# Designing a nanobody against a Nocardia harpin HrpZ family protein

The target is a harpin HrpZ family protein from Nocardia, or possibly one domain of it: MNYDDLVALNDPLEVGTRIAKAALDSQSDGTIESGEEREIAAKLVAWIIDQPPSVVPTPDDIARKSIELIIAEVTLTEITDKLRSGVMDRQERNRTEQGVRDAAEVMASKAKLSTTGATQAEITHAIQQGIEVLVDIYGGSS

The starting nanobody, numbered sequentially rather than by an antibody scheme, is: DVQLQESGGGLVQAGGSLRLSCAASGSVDDFVVMGWWRQAPGKEREFVARIFINRFTQLADSVKGRFTISIDSAENTLALQMNRLKPEDTAVYYCFAQDLDKYWGQGTQVTVSS

Predicted complex (target, then binder):
Amino acid sequence: MNYDDLVALNDPLEVGTRIAKAALDSQSDGTIESGEEREIAAKLVAWIIDQPPSVVPTPDDIARKSIELIIAEVTLTEITDKLRSGVMDRQERNRTEQGVRDAAEVMASKAKLSTTGATQAEITHAIQQGIEVLVDIYGGSS
Amino acid sequence: DVQLQESGGGLVQAGGSLRLSCAASGSVDDFVVMGWWRQAPGKEREFVARIFINRFTQLADSVKGRFTISIDSAENTLALQMNRLKPEDTAVYYCFAQDLDKYWGQGTQVTVSS
Repeated sequence: MNYDDLVALNDPLEVGTRIAKAALDSQSDGTIESGEEREIAAKLVAWIIDQPPSVVPTPDDIARKSIELIIAEVTLTEITDKLRSGVMDRQERNRTEQGVRDAAEVMASKAKLSTTGATQAEITHAIQQGIEVLVDIYGGSS
Repeated sequence: DVQLQESGGGLVQAGGSLRLSCAASGSVDDFVVMGWWRQAPGKEREFVARIFINRFTQLADSVKGRFTISIDSAENTLALQMNRLKPEDTAVYYCFAQDLDKYWGQGTQVTVSS
């Protein structure tokens, strides 16, 4: 995608819609269920709306937020068995979920994306690498 | 490239205390997890303690109640407070950090005499 073209729209919600579609399409192999896709899109829209009027998110900010949300939601789905196995108490489950979300933000911030426009391949790699790392850390692989 | 440097190791009598520190070249706030592993002579490296980005901690059962792990963001260091040390705590202690990649320190020797 071309970030200069997206900025020219002067419409952060339209920019968000296009970027979220690209990020979700990168996972078109069935990794994300349709209900989960709607929740991710809704969280992205809420995040854009909640930004202060003086701080308009760039297309790169939106791309990284989309990657973050997908990494977090898919990781939490992948480790659902561990979260609900009875090995963790409720407080530990809540901390694990928050830890996954906080870590997903770091993963997305460190993703290697082209500064003029993230490619589909870059988005796919960032999402898959982030999920793999966090499932290993929080999913109980040692 | 992240570099980790441990300090604070040494010789201490059983029942004593030591505080290990790990200085990181990257911000300690940007790691998903940091921690301490140790390796005693003739044994495999074993987990001691780790601290996650949300500052939740996990400790090995053998050190619970005696060791505390913490991050000092102002000093940009990871610390391990070791109290009520036992001879079986004798080992080389390694600092660990992970973001997209895993990073290890060179290790610091802790020796607990009886």

All structures and outcomes here come from computation, not from experiment.

## The CDR2 and CDR3 contacts

The binder's Phe52, in CDR2, lies against target Ile137 and Tyr138. Is p.Phe52Trp bad news for binding?

Yes, predicted binding is far worse. The nanobody cannot be placed reliably, so its new contacts are unknown. The larger indole may not fit where a phenyl ring does.

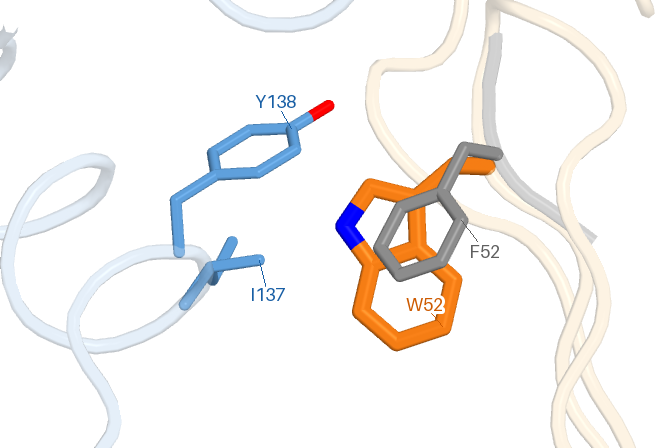
The p.Phe52Trp site, with the old side chain gray, the new one orange and target Ile137 and Tyr138 blue. The close-ups each come from a single predicted structure, whose polar contacts are dashed; only those that persist from model to model count as bonds in the text.

Leu100, in CDR3, touches target Met107, Lys110 and Gln129. What do you predict p.Leu100Met does to complex formation?

Complex formation is predicted to be strongly favoured. Methionine keeps Met107 and Gln129 and exchanges Lys110 for Gly130. Its flexible, unbranched chain probably settles more easily between the target's helices. This design becomes the template, the best so far and the base for further substitutions.

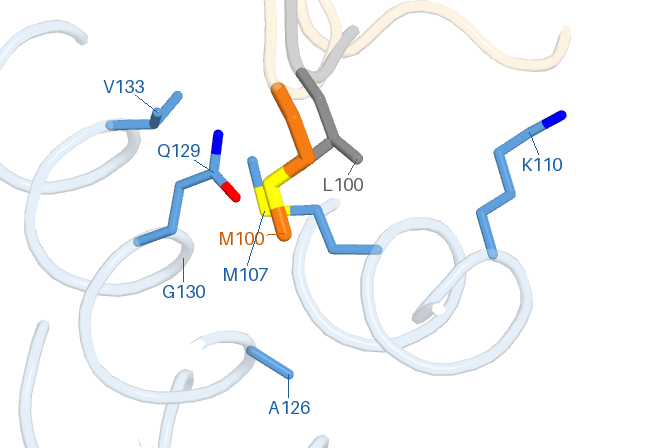
The p.Leu100Met site among target Met107, Lys110, Gln129 and Gly130.

Ile53, in CDR2, rests on target Asp102, Ala103 and Val106. Does p.Ile53Leu cost us anything?

Yes, predicted binding falls below the template's. Leucine keeps the same partners and binder Val32 gains Val106, but binder Asn54 loses target Gly99 and its hydrogen bond to the Arg95 backbone. Moving the side chain's branch may nudge the loop.

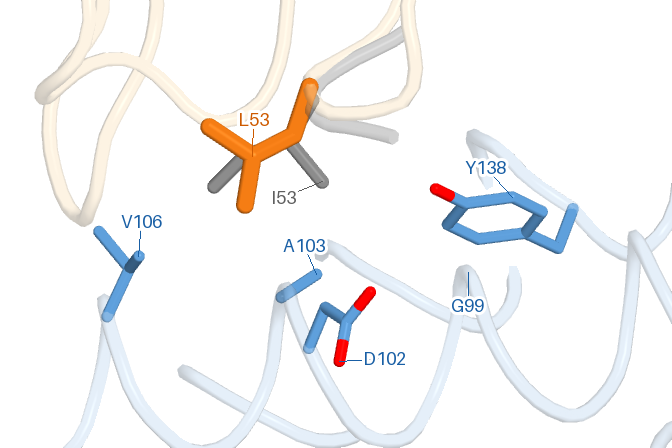
The p.Ile53Leu site beside target Asp102, Ala103 and Val106.

Asp101, in CDR3, only grazes target Gln129. Does p.Asp101Lys leave binding intact?

Yes, modelled binding is essentially untouched, and the template stays. Lysine finds no lasting partner, while binder Asp30 gains target Val106 and binder Val32 loses target Met107. The charge reversal is probably tolerated because the position is peripheral.

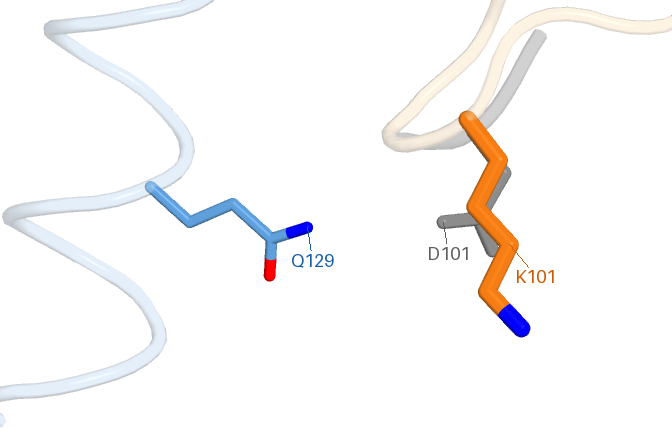
The p.Asp101Lys site near target Gln129.

The binder's Gln98, in CDR3, brushes target Val133 and Ile137. If you tried p.Gln98Tyr, what would you anticipate?

The prediction is a steep decline, with no dependable arrangement of the complex. Although those neighbours are hydrophobic, there may be too little room for a rigid ring.

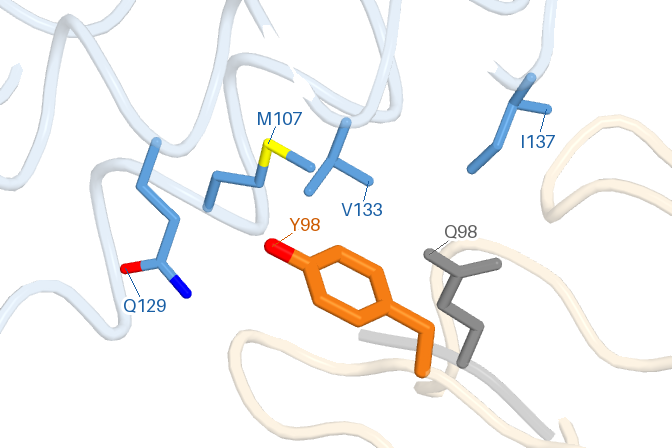
The p.Gln98Tyr site with target Met107, Gln129, Val133 and Ile137.

Asn54, in CDR2, contacts target Gly99 and hydrogen-bonds to the backbone of Arg95. Is p.Asn54Thr affinity-enhancing, affinity-reducing or neutral?

It is predicted to be neutral and is not kept. Threonine gives up both interactions and leans on the target's Gln98. Either the hydrogen bond contributes little or the new contact makes up for it.

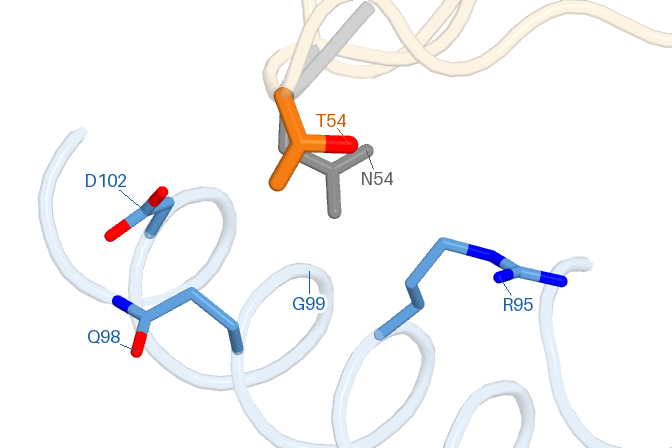
The p.Asn54Thr site alongside target Arg95, Gln98 and Gly99.

## CDR1 near target Ile137

Val33, in CDR1, scarcely reaches target Ile137. Is p.Val33Phe bad news for binding?

No, the prediction is good news, and Phe33 joins Met100 in the template. The ring sits against Ile137, although binder Ile53 loses target Ala103 and Val106, and binder Asn54 loses Gly99. Covering the hydrophobic isoleucine apparently outweighs those losses.

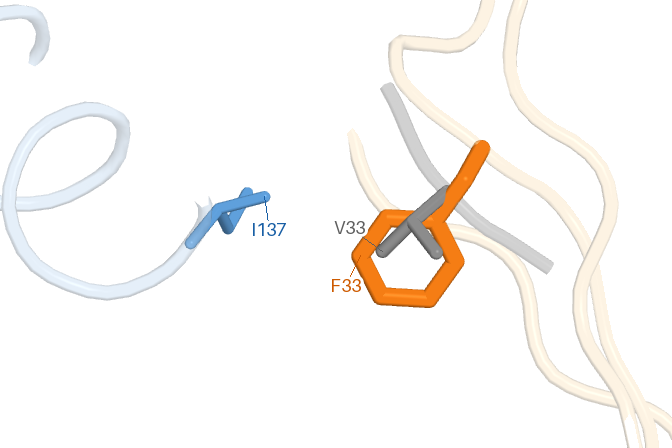
The p.Val33Phe site next to target Ile137.

## Position 100 between the target's helices

The binder's Met100 now contacts target Met107, Ala126, Gln129 and Gly130, with a hydrogen bond from its backbone to Gln129. How would p.Met100Tyr affect complex formation?

Complex formation is predicted to be favoured, and Tyr100 enters the template. Tyrosine keeps those packing partners, adds Lys110, and replaces the Gln129 bond with hydrogen bonds to the backbones of Met107 and Ala126. Binder Ile53 also regains target Val106. The ring likely fills the space between the helices while its hydroxyl anchors it.

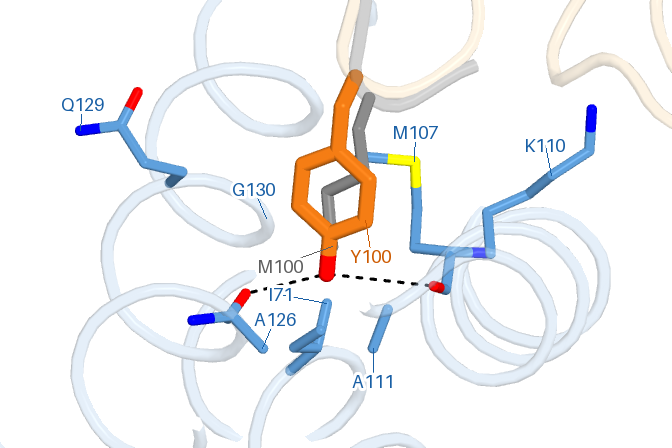
The p.Met100Tyr site among target Met107, Lys110, Ala126, Gln129 and Gly130.

The binder's Tyr100 thus bridges target Met107 and Ala126. Does p.Tyr100Pro cost us anything?

Yes, a great deal of predicted binding is lost. Proline touches only Met107 and Gln129, without hydrogen bonds. Binder Gln98 gains target Val133, but binder Val32 leaves Leu134 and Ile137. Besides lacking reach, proline may bend CDR3 unfavourably.

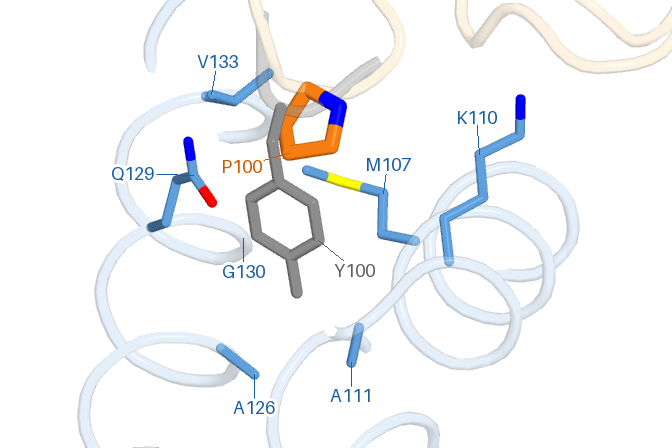
The p.Tyr100Pro site with target Met107, Ala126 and Gln129.

With p.Tyr100Ala, a methyl group replaces the side chain spanning that same target site. Does this leave binding intact?

No, it impairs modelled binding. Alanine retains only target Gln129, so the lost packing and hydrogen bonds probably explain the decline.

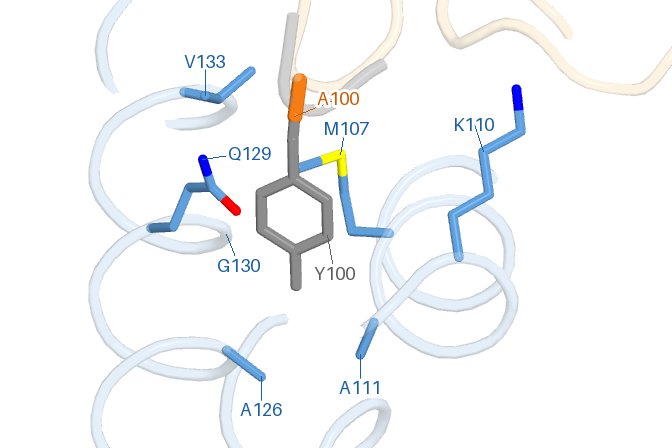
The p.Tyr100Ala site facing target Met107, Ala126 and Gln129.

Suppose you tried p.Tyr100Leu, putting a larger aliphatic group where tyrosine meets target Met107 and Ala126. What would you anticipate?

A large decline is predicted. Leucine touches target Met107, Ala111, Ala126 and Gln129, and its backbone bonds to Gln129. Binder Asp30 and Asp101 gain salt bridges to target Lys110 and Lys112, respectively. However, binder Val32 trades target Leu134 and Ile137 for Val106, which binder Ile53 loses. Since alanine does less harm, leucine's branched shape may be disturbing the surrounding fit.

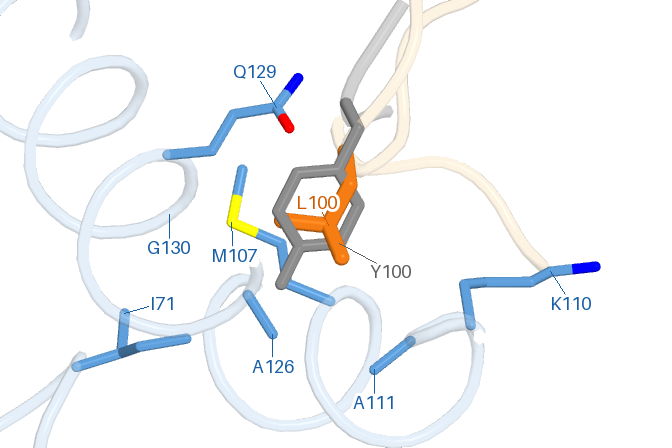
The p.Tyr100Leu site among target Met107, Ala111, Ala126 and Gln129.

## The surrounding loop positions

Arg50, in CDR2, makes only glancing contact with target Ile137. How would you classify p.Arg50Met: affinity-enhancing, affinity-reducing or neutral?

It is computed to be strongly affinity-reducing. Methionine does lie against Ile137, but the nanobody docks differently. Arginine may support the template's orientation in a way its direct contacts do not reveal.

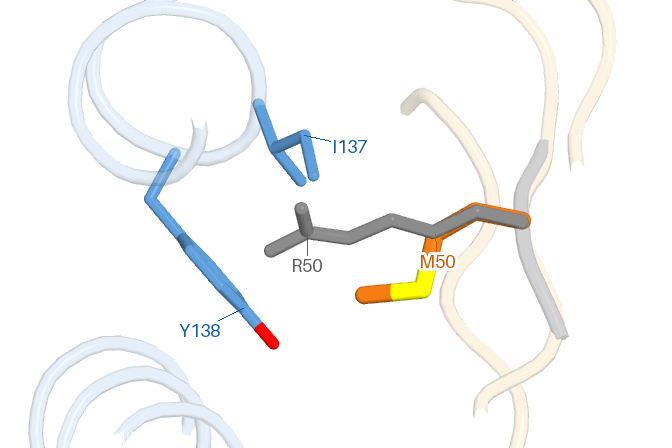
The p.Arg50Met site near target Ile137 and Tyr138, with the old binder overlaid on the new pose.

Phe56, in CDR2, rests against target Arg95. Is p.Phe56Trp bad news?

No, the prediction is neither good nor bad, so phenylalanine stays. Tryptophan also lies against Arg95, suggesting that either aromatic face serves and extra area adds little.

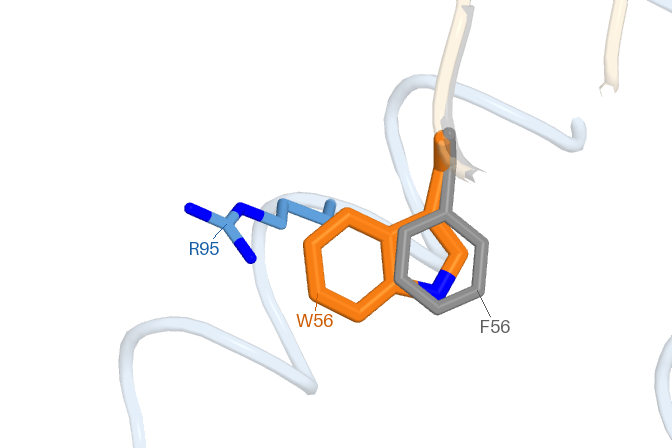
The p.Phe56Trp site beside target Arg95.

The binder's Gln98 still only skims target Val133 and Ile137. What do you predict for complex formation with p.Gln98Phe?

It is predicted to be strongly disfavoured. The ring meets target Met107 and Val133, and the nanobody shifts. CDR3 gains contacts with target Ala111, Lys112 and Gln129, but binder Val32 loses Ala103, Leu134 and Ile137. As with tyrosine here, the ring may be too bulky for the original fit.

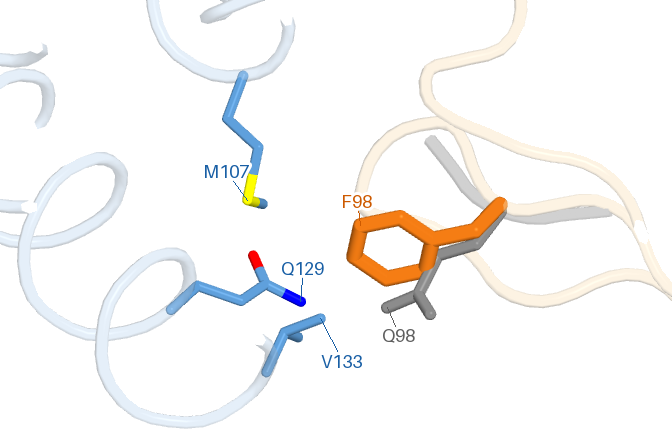
The p.Gln98Phe site near target Met107, Gln129 and Val133, with the old binder overlaid on the new pose.

Phe31, in CDR1, lightly touches target Val106 and Lys110. Does p.Phe31Asn cost us anything?

No, predicted binding holds, and the template is unchanged. Asparagine just grazes Val106, so the ring probably contributes little.

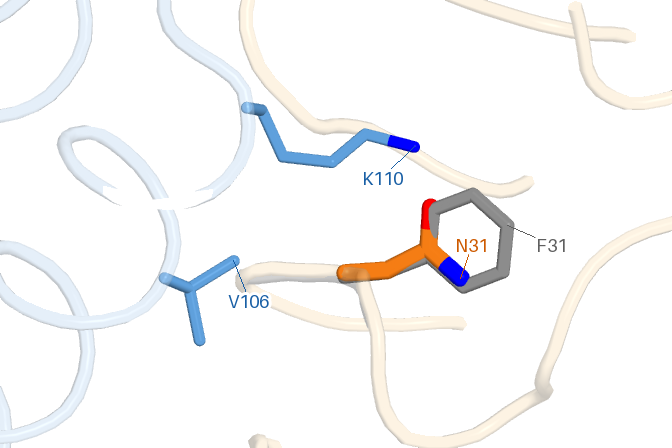
The p.Phe31Asn site with target Val106 and Lys110.

Asp99, in CDR3, lies against target Lys110 and forms a salt bridge with it. Does p.Asp99Ser leave binding intact?

Yes, computed binding is about the same, though serine is not adopted. It only brushes target Met107 and Val133, while binder Tyr100 gains Ala111 and loses its hydrogen bond to Met107. Binder Asp30 takes over the salt bridge to Lys110, which may compensate.

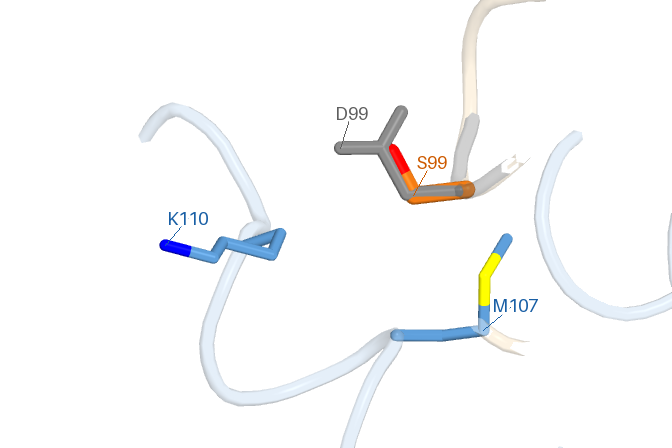
The p.Asp99Ser site near target Met107 and Lys110.

The binder's Asn54 contacts target Gly99 in the current template. If you tried p.Asn54Ala, what would you anticipate?

Predicted binding declines. Alanine hardly reaches target Gly99 and Asp102. Since threonine is tolerated in an earlier template, this position seems to need some size or polarity rather than asparagine specifically.

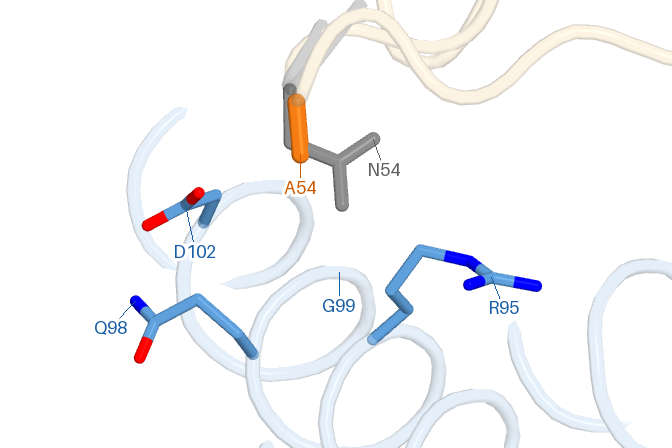
The p.Asn54Ala site alongside target Arg95, Gln98, Gly99 and Asp102.

## The whole interface

The best design, p.Val33Phe/p.Leu100Tyr, is predicted to bind far better than the starting nanobody, with a confidently modelled interface: DVQLQESGGGLVQAGGSLRLSCAASGSVDDFVFMGWWRQAPGKEREFVARIFINRFTQLADSVKGRFTISIDSAENTLALQMNRLKPEDTAVYYCFAQDYDKYWGQGTQVTVSS

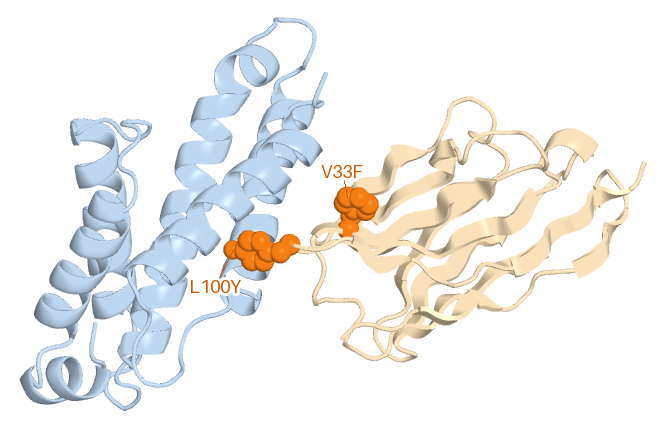
The complex, with the target pale blue, the binder pale orange and the p.Val33Phe/p.Leu100Tyr side chains as orange spheres.

The predictions favour tyrosine at binder position 100, packed between the helices and hydrogen-bonded to the backbones of target Met107 and Ala126. They also favour hydrophobic cover for target Leu134, Ile137 and Tyr138, supplied by binder Val32, Phe33 and Phe52. Several of the poorest designs pull Val32 off this patch, despite gaining contacts elsewhere.

Along the target helix from Arg95 to Val106, the preferred binder residues are isoleucine at 53, asparagine or threonine at 54, and an aromatic ring at 56. Positions 31, 99 and 101 tolerate the substitutions tried, though target Lys110 may still want an acidic partner.

The predictions argue against aromatic rings at binder position 98, tryptophan at 52, methionine in place of Arg50, leucine at 53, alanine at 54, and proline, leucine or alanine at 100.